Interviewer: The target is UPF0301 protein DRQ44_00945, from Pseudomonadota: MTKAEQAGTTTTGDSLTGHFLIAMPSLNDGFFNQAVTYICEHDENGSFGIIINQQTGITLKQIAKEMAIESENNEHNKQPVFIGGPVDQGRGFILHRPTGNWQSSLKVNNNVALTTSKDILQAIVKNEGPQDSIVALGYAGWAAGQLDSEMANNTWLSCPADEQIIFNTPVEERWKAAANLIGVDLSLLSSDAGHA

The starting minibinder is: RRRRIEEARRALQALFQELLEEYLNSDEDEEAAEEALEEAFEEALSAFRRFVSSQDDDEDDEELIEDVISEFRIMLLLVKYRRQRRQ

Structure prediction before any mutation:
């Protein structure tokens, strides 16, 4: 039990909180085709995450209008909204840095949080929001044990997330950038998926 | 009571999920499908407002009602965007 506990039980990294899940090209789930998902929470009760590379033409100003939030014409209000996943697509899930003191906020790590309360959206439209944010509609969810099972079955590639990819990398480059974090050549994966 | 609002919201959400799936899978003309969806949407929201208002006099519930209405209006906006992408 001496060294074996340190080596044989070094599965402390089995939590995927703060990791990317990278969809393989062969994955035929409609929302996850070539998706990069940021896992905000992964524990014994389940997991959830936000897809970070499905951008829409819908703007924050349009969403604010539907929420009766007064918005001015500025660059924050022109920002595009994302599809974060198939669950609760009428609700906003804001991935952001730095963290902060928002009413319904989950700290993913020291720098990144996920906030769902209206106060962050009100702040963003007033140019009083966090330095960087992604406003997403909906989220991806996994039941207790489901993500662990899918990982054991090699459904996903995963790696610790890189905030640069979340907030600074162009949306269309995020899938390739995430795969490059773990040394995966997307041309090999796309060739294996064939033509569709 | 808040519990009744939550139950009504879940029922509304389930109904809208069915309506949205029918809309996304419809072979009808896009304009006709959108009009049908919006009409069903307005009827469902009107029923929701009427049900909740008849049960409560509390002003705190007004914010919850507005949040539910906003949620469904955002879902409609997203569905129109998705259908536009799929054409």
């Amino acid at each position: 039990m001496t060294k074996a506990e340190q080596a044989g039980t070094t599965t402390t990294g089995d939590s995927l909180t703060g990791h990317f899940l990278i969809a393989m090209p062969s994955l035929n789930d409609g929302f996850f085709n070539q998706a990069v998902t940021y896992i905000c929470e992964h524990d014994e009760n389940g997991s959830f995450g936000i897809i970070i590379n499905q951008q829409t033409g819908i703007t924050l100003k349009q969403i604010a209008k539907e929420m009766a939030i007064e918005s001015e014409n500025n660059e924050h209000n022109k920002q595009p909204v994302f599809i974060g996943g198939p669950v609760d697509q009428g609700r906003g899930f804001i991935l952001h840095r730095p963290t902060g003191n928002w009413q319904s906020s989950l700290k993913v790590n020291n720098n990144v949080a996920l906030t769902t309360s209206k106060d962050i959206l009100q702040a963003i439209v007033k140019n009083e929001g966090p330095q960087d944010s992604i406003v997403a509609l909906g989220y991806a969810g996994w039941a207790a044990g489901q993500l662990d099972s899918e990982m054991a079955n090699n459904t996903w590639l995963s790696c610790p997330a890189d905030e640069q990819i979340i907030f600074n990398t162009p949306v269309e480059e995020r899938w390739k950038a995430a795969a490059n974090l773990i040394g995966v050549d997307l041309s090999l994966l796309s060739s294996d998926a064939g033509h569709a | 009571r808040r519990r009744r609002i939550e139950e009504a919201r879940r029922a509304l959400q389930a109904l809208f999920q069915e309506l949205l799936e029918e809309y996304l899978n419809s072979d009808e003309d896009e304009e006709a499908a959108e009009e049908a969806l919006e009409e069903a949407f307005e009827e469902a929201l009107s029923a929701f407002r009427r049900f909740v208002s008849s049960q409560d006099d509390d002003e705190d519930d007004e914010e919850l009602i507005e949040d539910v209405i906003s949620e469904f209006r955002i879902m409609l906006l997203l569905v129109k965007y998705r259908r536009q992408r799929r054409q």

Designer: All structures and binding outcomes here are computed, not measured.

Interviewer: The first variant changes the binder's D to E at position 67 and I to L at position 74. What do the original residues touch?

Designer: Both sit in helix 3. D67 grazes the target's K118, while I74 nestles among its I63, E66, M67, G90 and L137. Predicted affinity falls. E67 finds no lasting partner and L74 loses L137, so isoleucine's branching may fit this greasy patch better. We keep the starting design.

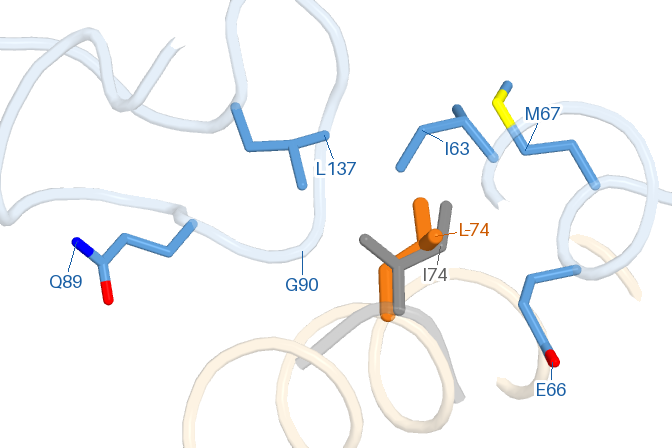
I to L at position 74 near the target's I63, M67 and L137, with the old side chain gray, the new orange and target residues blue. Throughout, dashed lines are the polar contacts of just the one model drawn; some don't hold up in repeat predictions, and the text doesn't count them.

Interviewer: What about R to L at position 73 with Y to F at position 81?

Designer: R73 lies against the target's E66, and Y81 against its T56, G57 and I58. The variant comes out behind in the prediction. L73 only brushes E66, F81 loses I58, and the binder's I74 also leaves E66. Leucine probably suits that acidic neighbour less than arginine does.

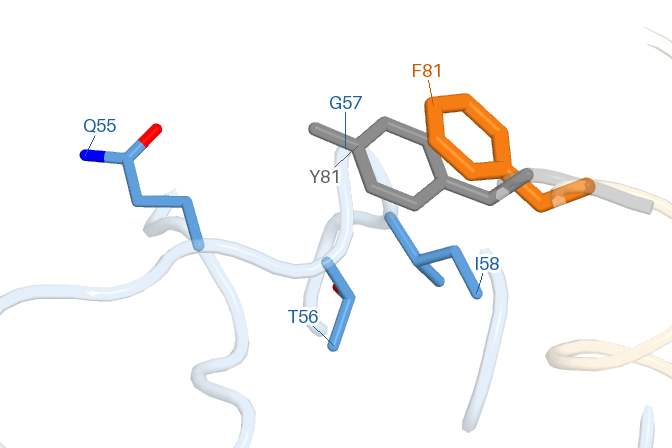
Y to F at position 81, beside the target's T56, G57 and I58.

Interviewer: And R to Q at position 73 with L to F at position 77?

Designer: R73 meets the target's E66, and L77 its I58. Predicted binding is far weaker, with no dependable placement of the binder. Lost charge or added bulk could be responsible.

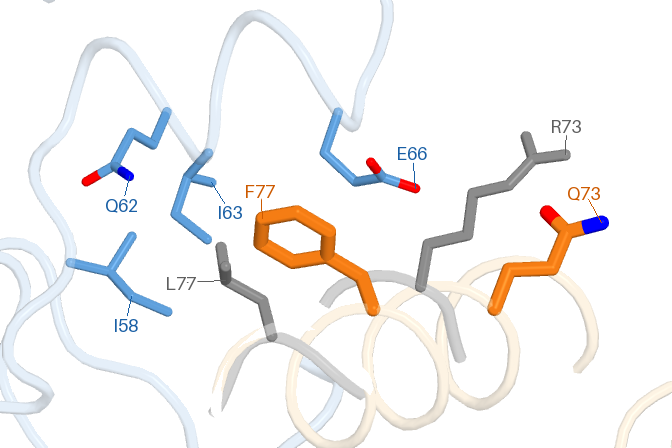
L to F at position 77 and R to Q at position 73, near the target's I58 and E66.

Interviewer: Suppose we change I to V at position 74 and L to R at position 77.

Designer: These residues cover the target's hydrophobic I63, M67, L137 and I58. The modelled interaction gets much weaker, and the docking becomes uncertain. Shrinking one side chain and charging the other plausibly spoils that cover.

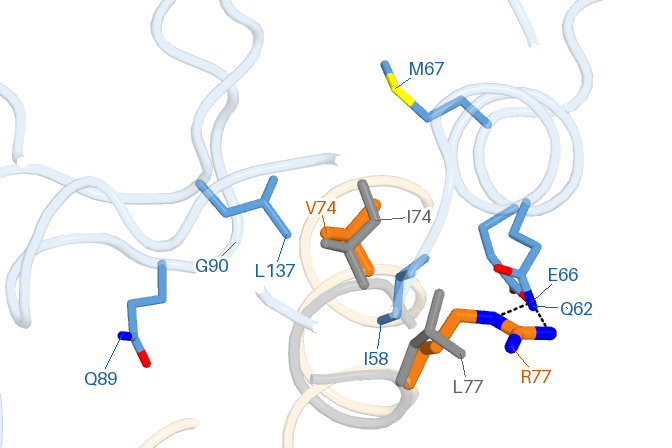
I to V at position 74 and L to R at position 77, near the target's I58, M67 and L137.

Interviewer: How about E to D at position 71 with L to F at position 77?

Designer: E71 rests on the target's G90 and R91, close to its similarly charged D88, and L77 touches its I58. Predicted affinity falls sharply, leaving no trustworthy arrangement to inspect. Aspartate may be too short, but phenylalanine is also a suspect.

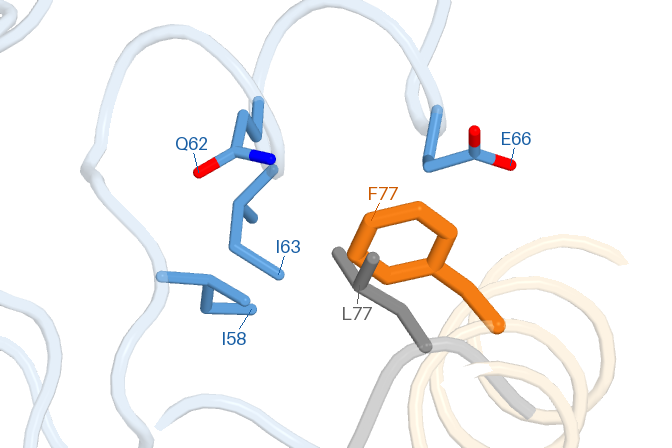
L to F at position 77, near the target's I58, Q62 and E66.

Interviewer: Next is E to R at position 71 with R to Q at position 73.

Designer: E71 sits by the target's D88 and R91, and R73 by its E66. This comes out far behind in the prediction, without a settled binding position. Arginine at 71 could complement D88 but also repel R91, and glutamine at 73 gives up the charge facing E66.

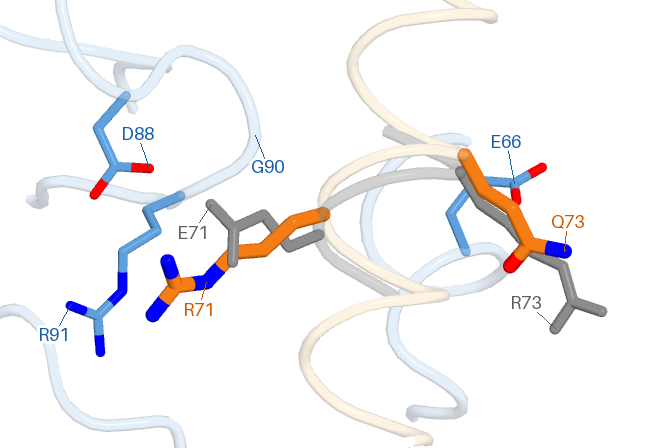
E to R at position 71 and R to Q at position 73, near the target's E66, D88 and R91.

Interviewer: What happens with E to L at position 71 and L to F at position 78?

Designer: E71 contacts the target's G90 and R91, while L78 fits against its I58, Q89 and L137. Predicted binding is much weaker, and the placement is unreliable. The ring might crowd that recess, or position 71 might need a polar tip.

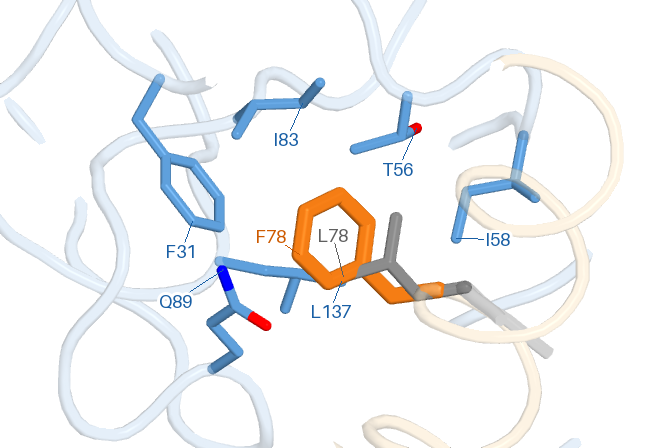
L to F at position 78, among the target's I58, I83, Q89 and L137.

Interviewer: And L to A at position 78 with R to K at position 85?

Designer: L78 occupies that same recess, and R85, further along helix 3, skims the target's I83. The modelled interaction gets weaker. K85 gains a hydrogen bond to the backbone of the target's Q55, but A78 hardly reaches I58 and L137, and the binder's S70 loses the target's M67. The lost packing probably outweighs the new bond.

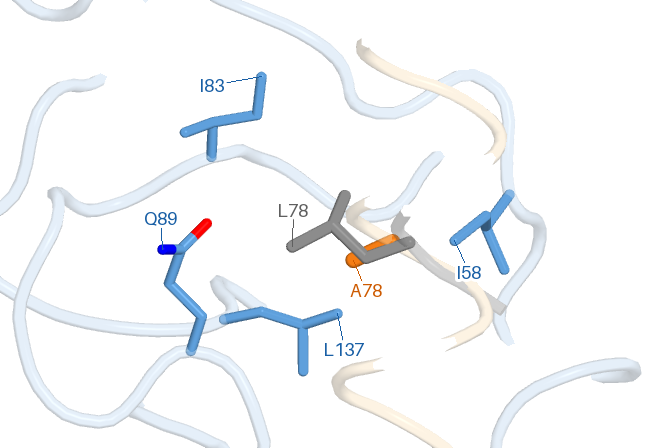
L to A at position 78, near the target's I58, Q89 and L137.

Interviewer: Consider L to W at position 77 with Y to H at position 81.

Designer: Both originals touch the target's I58, and Y81 also covers its T56 and G57. Predicted affinity falls steeply, and no convincing complex emerges. Tryptophan could be too large here, though histidine's part is unknown.

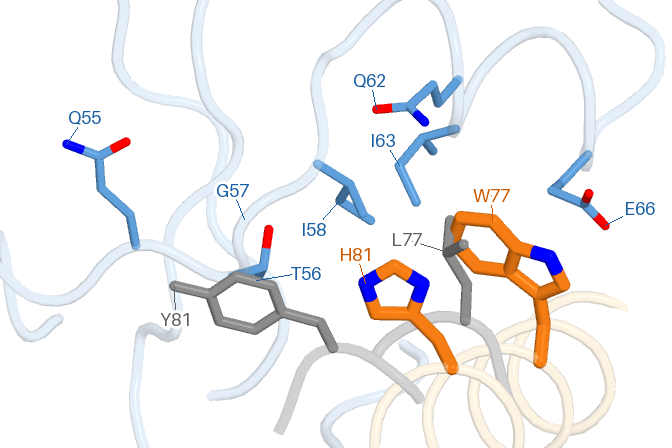
L to W at position 77 and Y to H at position 81, near the target's T56, G57 and I58.

Interviewer: What of L to F at position 77 with L to M at position 78?

Designer: The two leucines share the target's I58, with L78 also meeting its Q89 and L137. The variant comes out behind in the prediction. F77 reaches I58, Q62 and E66, M78 trades Q89 for T56, and the binder's R9 forms a salt bridge with the target's D88. However, the binder's S70 loses its hydrogen bond to the target's E66 backbone and its contact with M67, and I74 loses E66. The ring can evidently fit, but perhaps by displacing the helix.

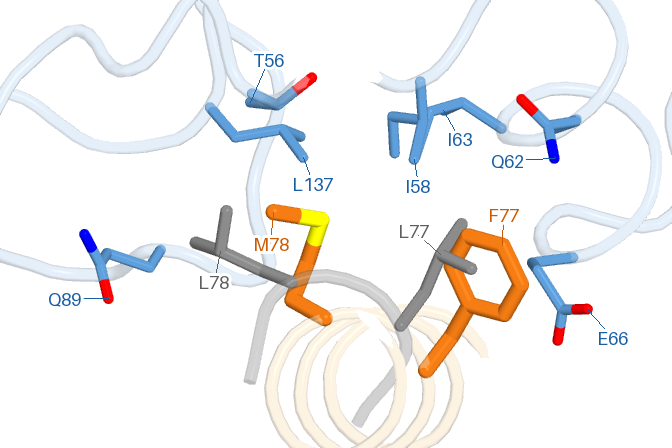
L to M at position 78 and L to F at position 77, near the target's I58, Q62 and L137.

Interviewer: Now E to M at position 71 and L to K at position 77.

Designer: E71 lies on the target's G90 and R91, and L77 on its I58. Predicted binding is far weaker, with the binder's position in doubt. As with arginine, a charge beside I58 may be costly. We still have the starting design.

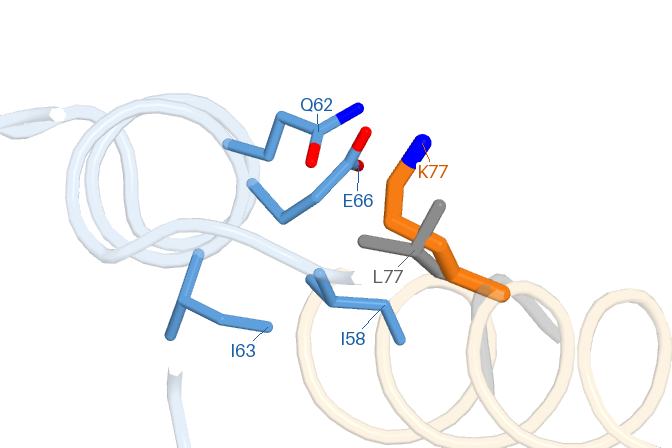
L to K at position 77, near the target's I58, Q62 and I63.

Interviewer: Take F to L at position 41 with Y to D at position 81.

Designer: F41, in helix 2, has no regular contact with the target, and Y81 lies along the target's loop at T56, G57 and I58. Predicted affinity rises. D81 keeps T56 and I58 and accepts a hydrogen bond from the G57 backbone, which a short carboxylate is well suited to do. The binder's R9 also no longer sits near the target's like-charged R91. The new bond is a plausible cause, though L41, still off the interface, may contribute. Both changes carry forward in the best design so far.

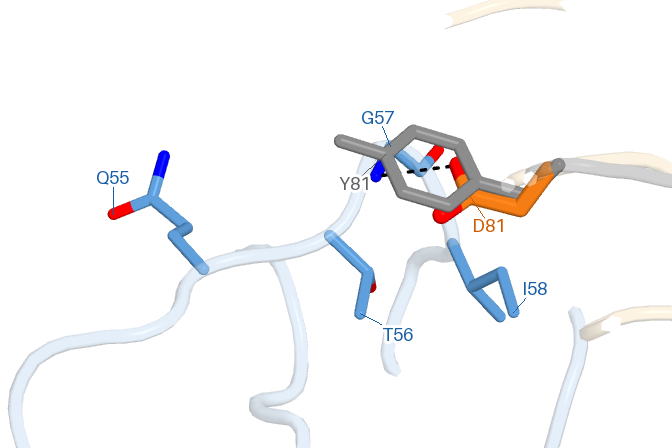
Y to D at position 81, beside the target's T56, G57 and I58.

Interviewer: From there, what about I to N at position 74 and L to H at position 78?

Designer: I74 touches the target's I63 and M67, L78 its I58, and both its L137. The modelled interaction gets far weaker, and the fit cannot be trusted. Polar groups probably make poor partners for this oily surface.

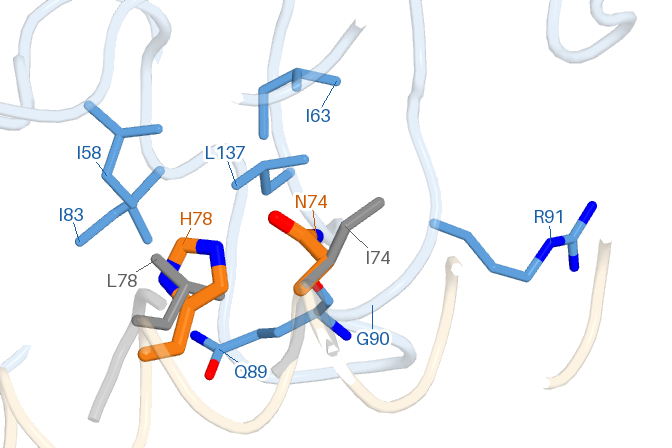
L to H at position 78 and I to N at position 74, laid onto the earlier design's pose near the target's I58, I63 and L137.

Interviewer: And R to S at position 1 with M to L at position 75?

Designer: R1, at the binder's tip, has no stable target partner, while M75 in helix 3 touches the target's G90. This comes out ahead in the prediction. L75 meets both Q89 and G90, and S1 stays clear. Leucine's compact branch may sit more snugly on that loop, although the changes aren't separated. Both join the best design so far.

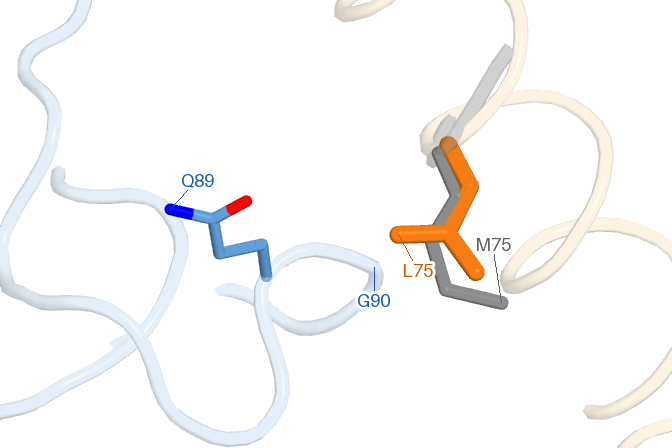
M to L at position 75, beside the target's Q89 and G90.

Interviewer: How about E to L at position 28 with E to Q at position 71?

Designer: E28 is in a binder loop off the interface, and E71 rests on the target's G90 and R91. Predicted affinity is about level. Q71 keeps those contacts and L28 makes none, suggesting the charge at 71 is dispensable. Neither change is kept.

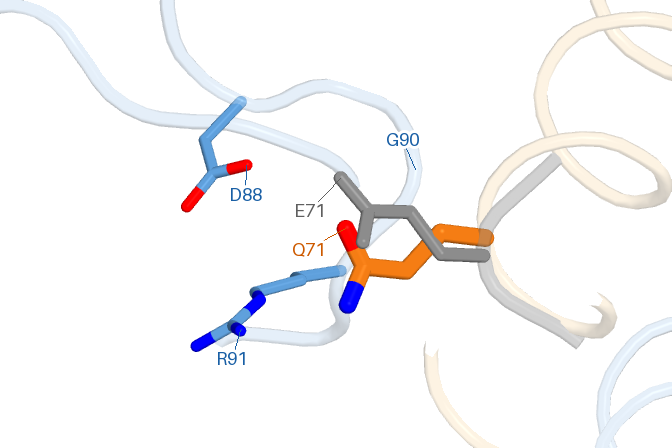
E to Q at position 71, near the target's D88, G90 and R91.

Interviewer: And V to G at position 52, again with E to Q at position 71?

Designer: V52 in helix 2 doesn't engage the target, while E71 meets its G90 and R91. Predicted binding is essentially unchanged, so neither is adopted. G52 stays clear and Q71 again holds both contacts, probably because glutamine preserves glutamate's length and polarity.

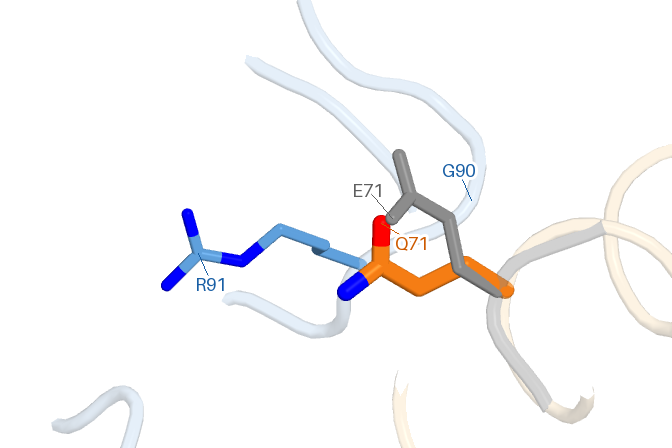
E to Q at position 71, beside the target's G90 and R91.

Interviewer: What about Q to M at position 17 and L to R at position 20?

Designer: Both lie in helix 1, without persistent target contacts. The modelled interaction stays about the same. The replacements don't reach the target either, which likely explains it, and we leave them out.

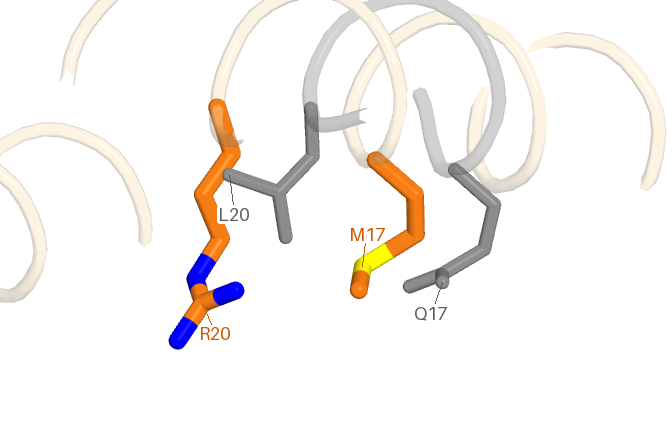
Q to M at position 17 and L to R at position 20, with no target residue close enough to draw.

Interviewer: And R to E at position 73 with D to P at position 81?

Designer: R73 leans on the target's E66, while D81 touches its T56 and I58 and bonds to its G57 backbone. Predicted affinity falls a long way. E73 puts a negative charge beside E66, P81 retains only I58, and the binder's S70 and I74 lose the target's M67 and E66, respectively. Repulsion, the missing bond and proline's strain on a helix could all contribute.

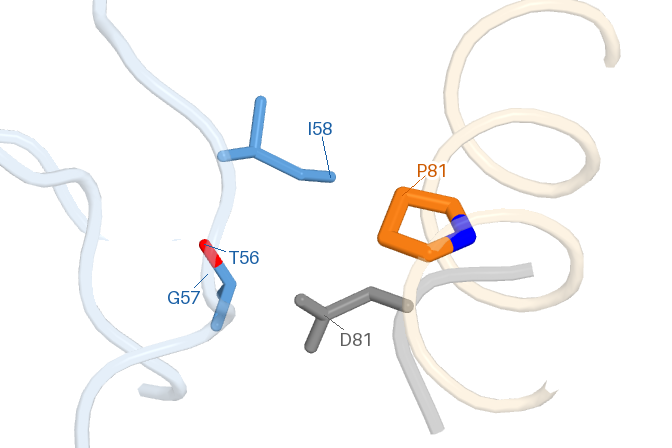
D to P at position 81, near the target's T56, G57 and I58.

Interviewer: Which design is best overall?

Designer: The one carrying S1, L41, L75 and D81, whose predicted binding is far stronger than the start's, with a confidently modelled interface: SRRRIEEARRALQALFQELLEEYLNSDEDEEAAEEALEEALEEALSAFRRFVSSQDDDEDDEELIEDVISEFRILLLLVKDRRQRRQ

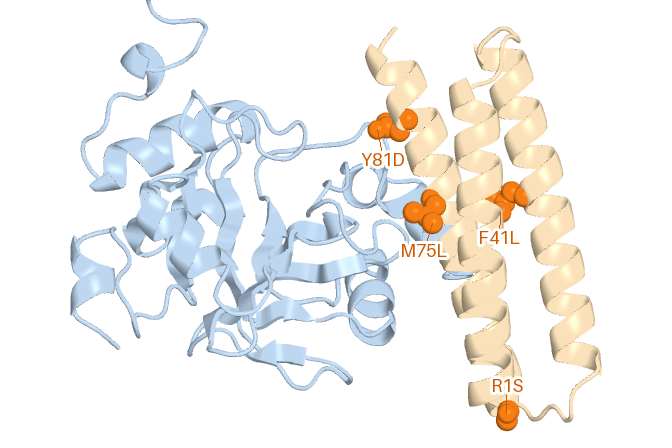
The final complex, with the target pale blue, the binder pale orange and side chains that differ from the start as orange spheres.

Interviewer: So what does this target want from a binder?

Designer: The predictions favor a helix with an aliphatic centre: I74 against the target's I63, M67 and L137, L77 against its I58, Q62 and E66, and L78 against its I58, I83, Q89 and L137. Beside these, they favor leucine at 75 for the target's Q89 and G90, and glutamate or glutamine at 71 for its G90 and R91. The binder's S70 and D81 hydrogen-bond to the target's backbone at E66 and G57, and R73 faces the acidic E66.

Since the changes came in pairs, individual preferences remain inferences. Still, the predictions argue against aromatic rings or positive charges at 77, rings or a tiny side chain at 78, smaller or polar residues at 74, giving up arginine at 73, and proline at 81.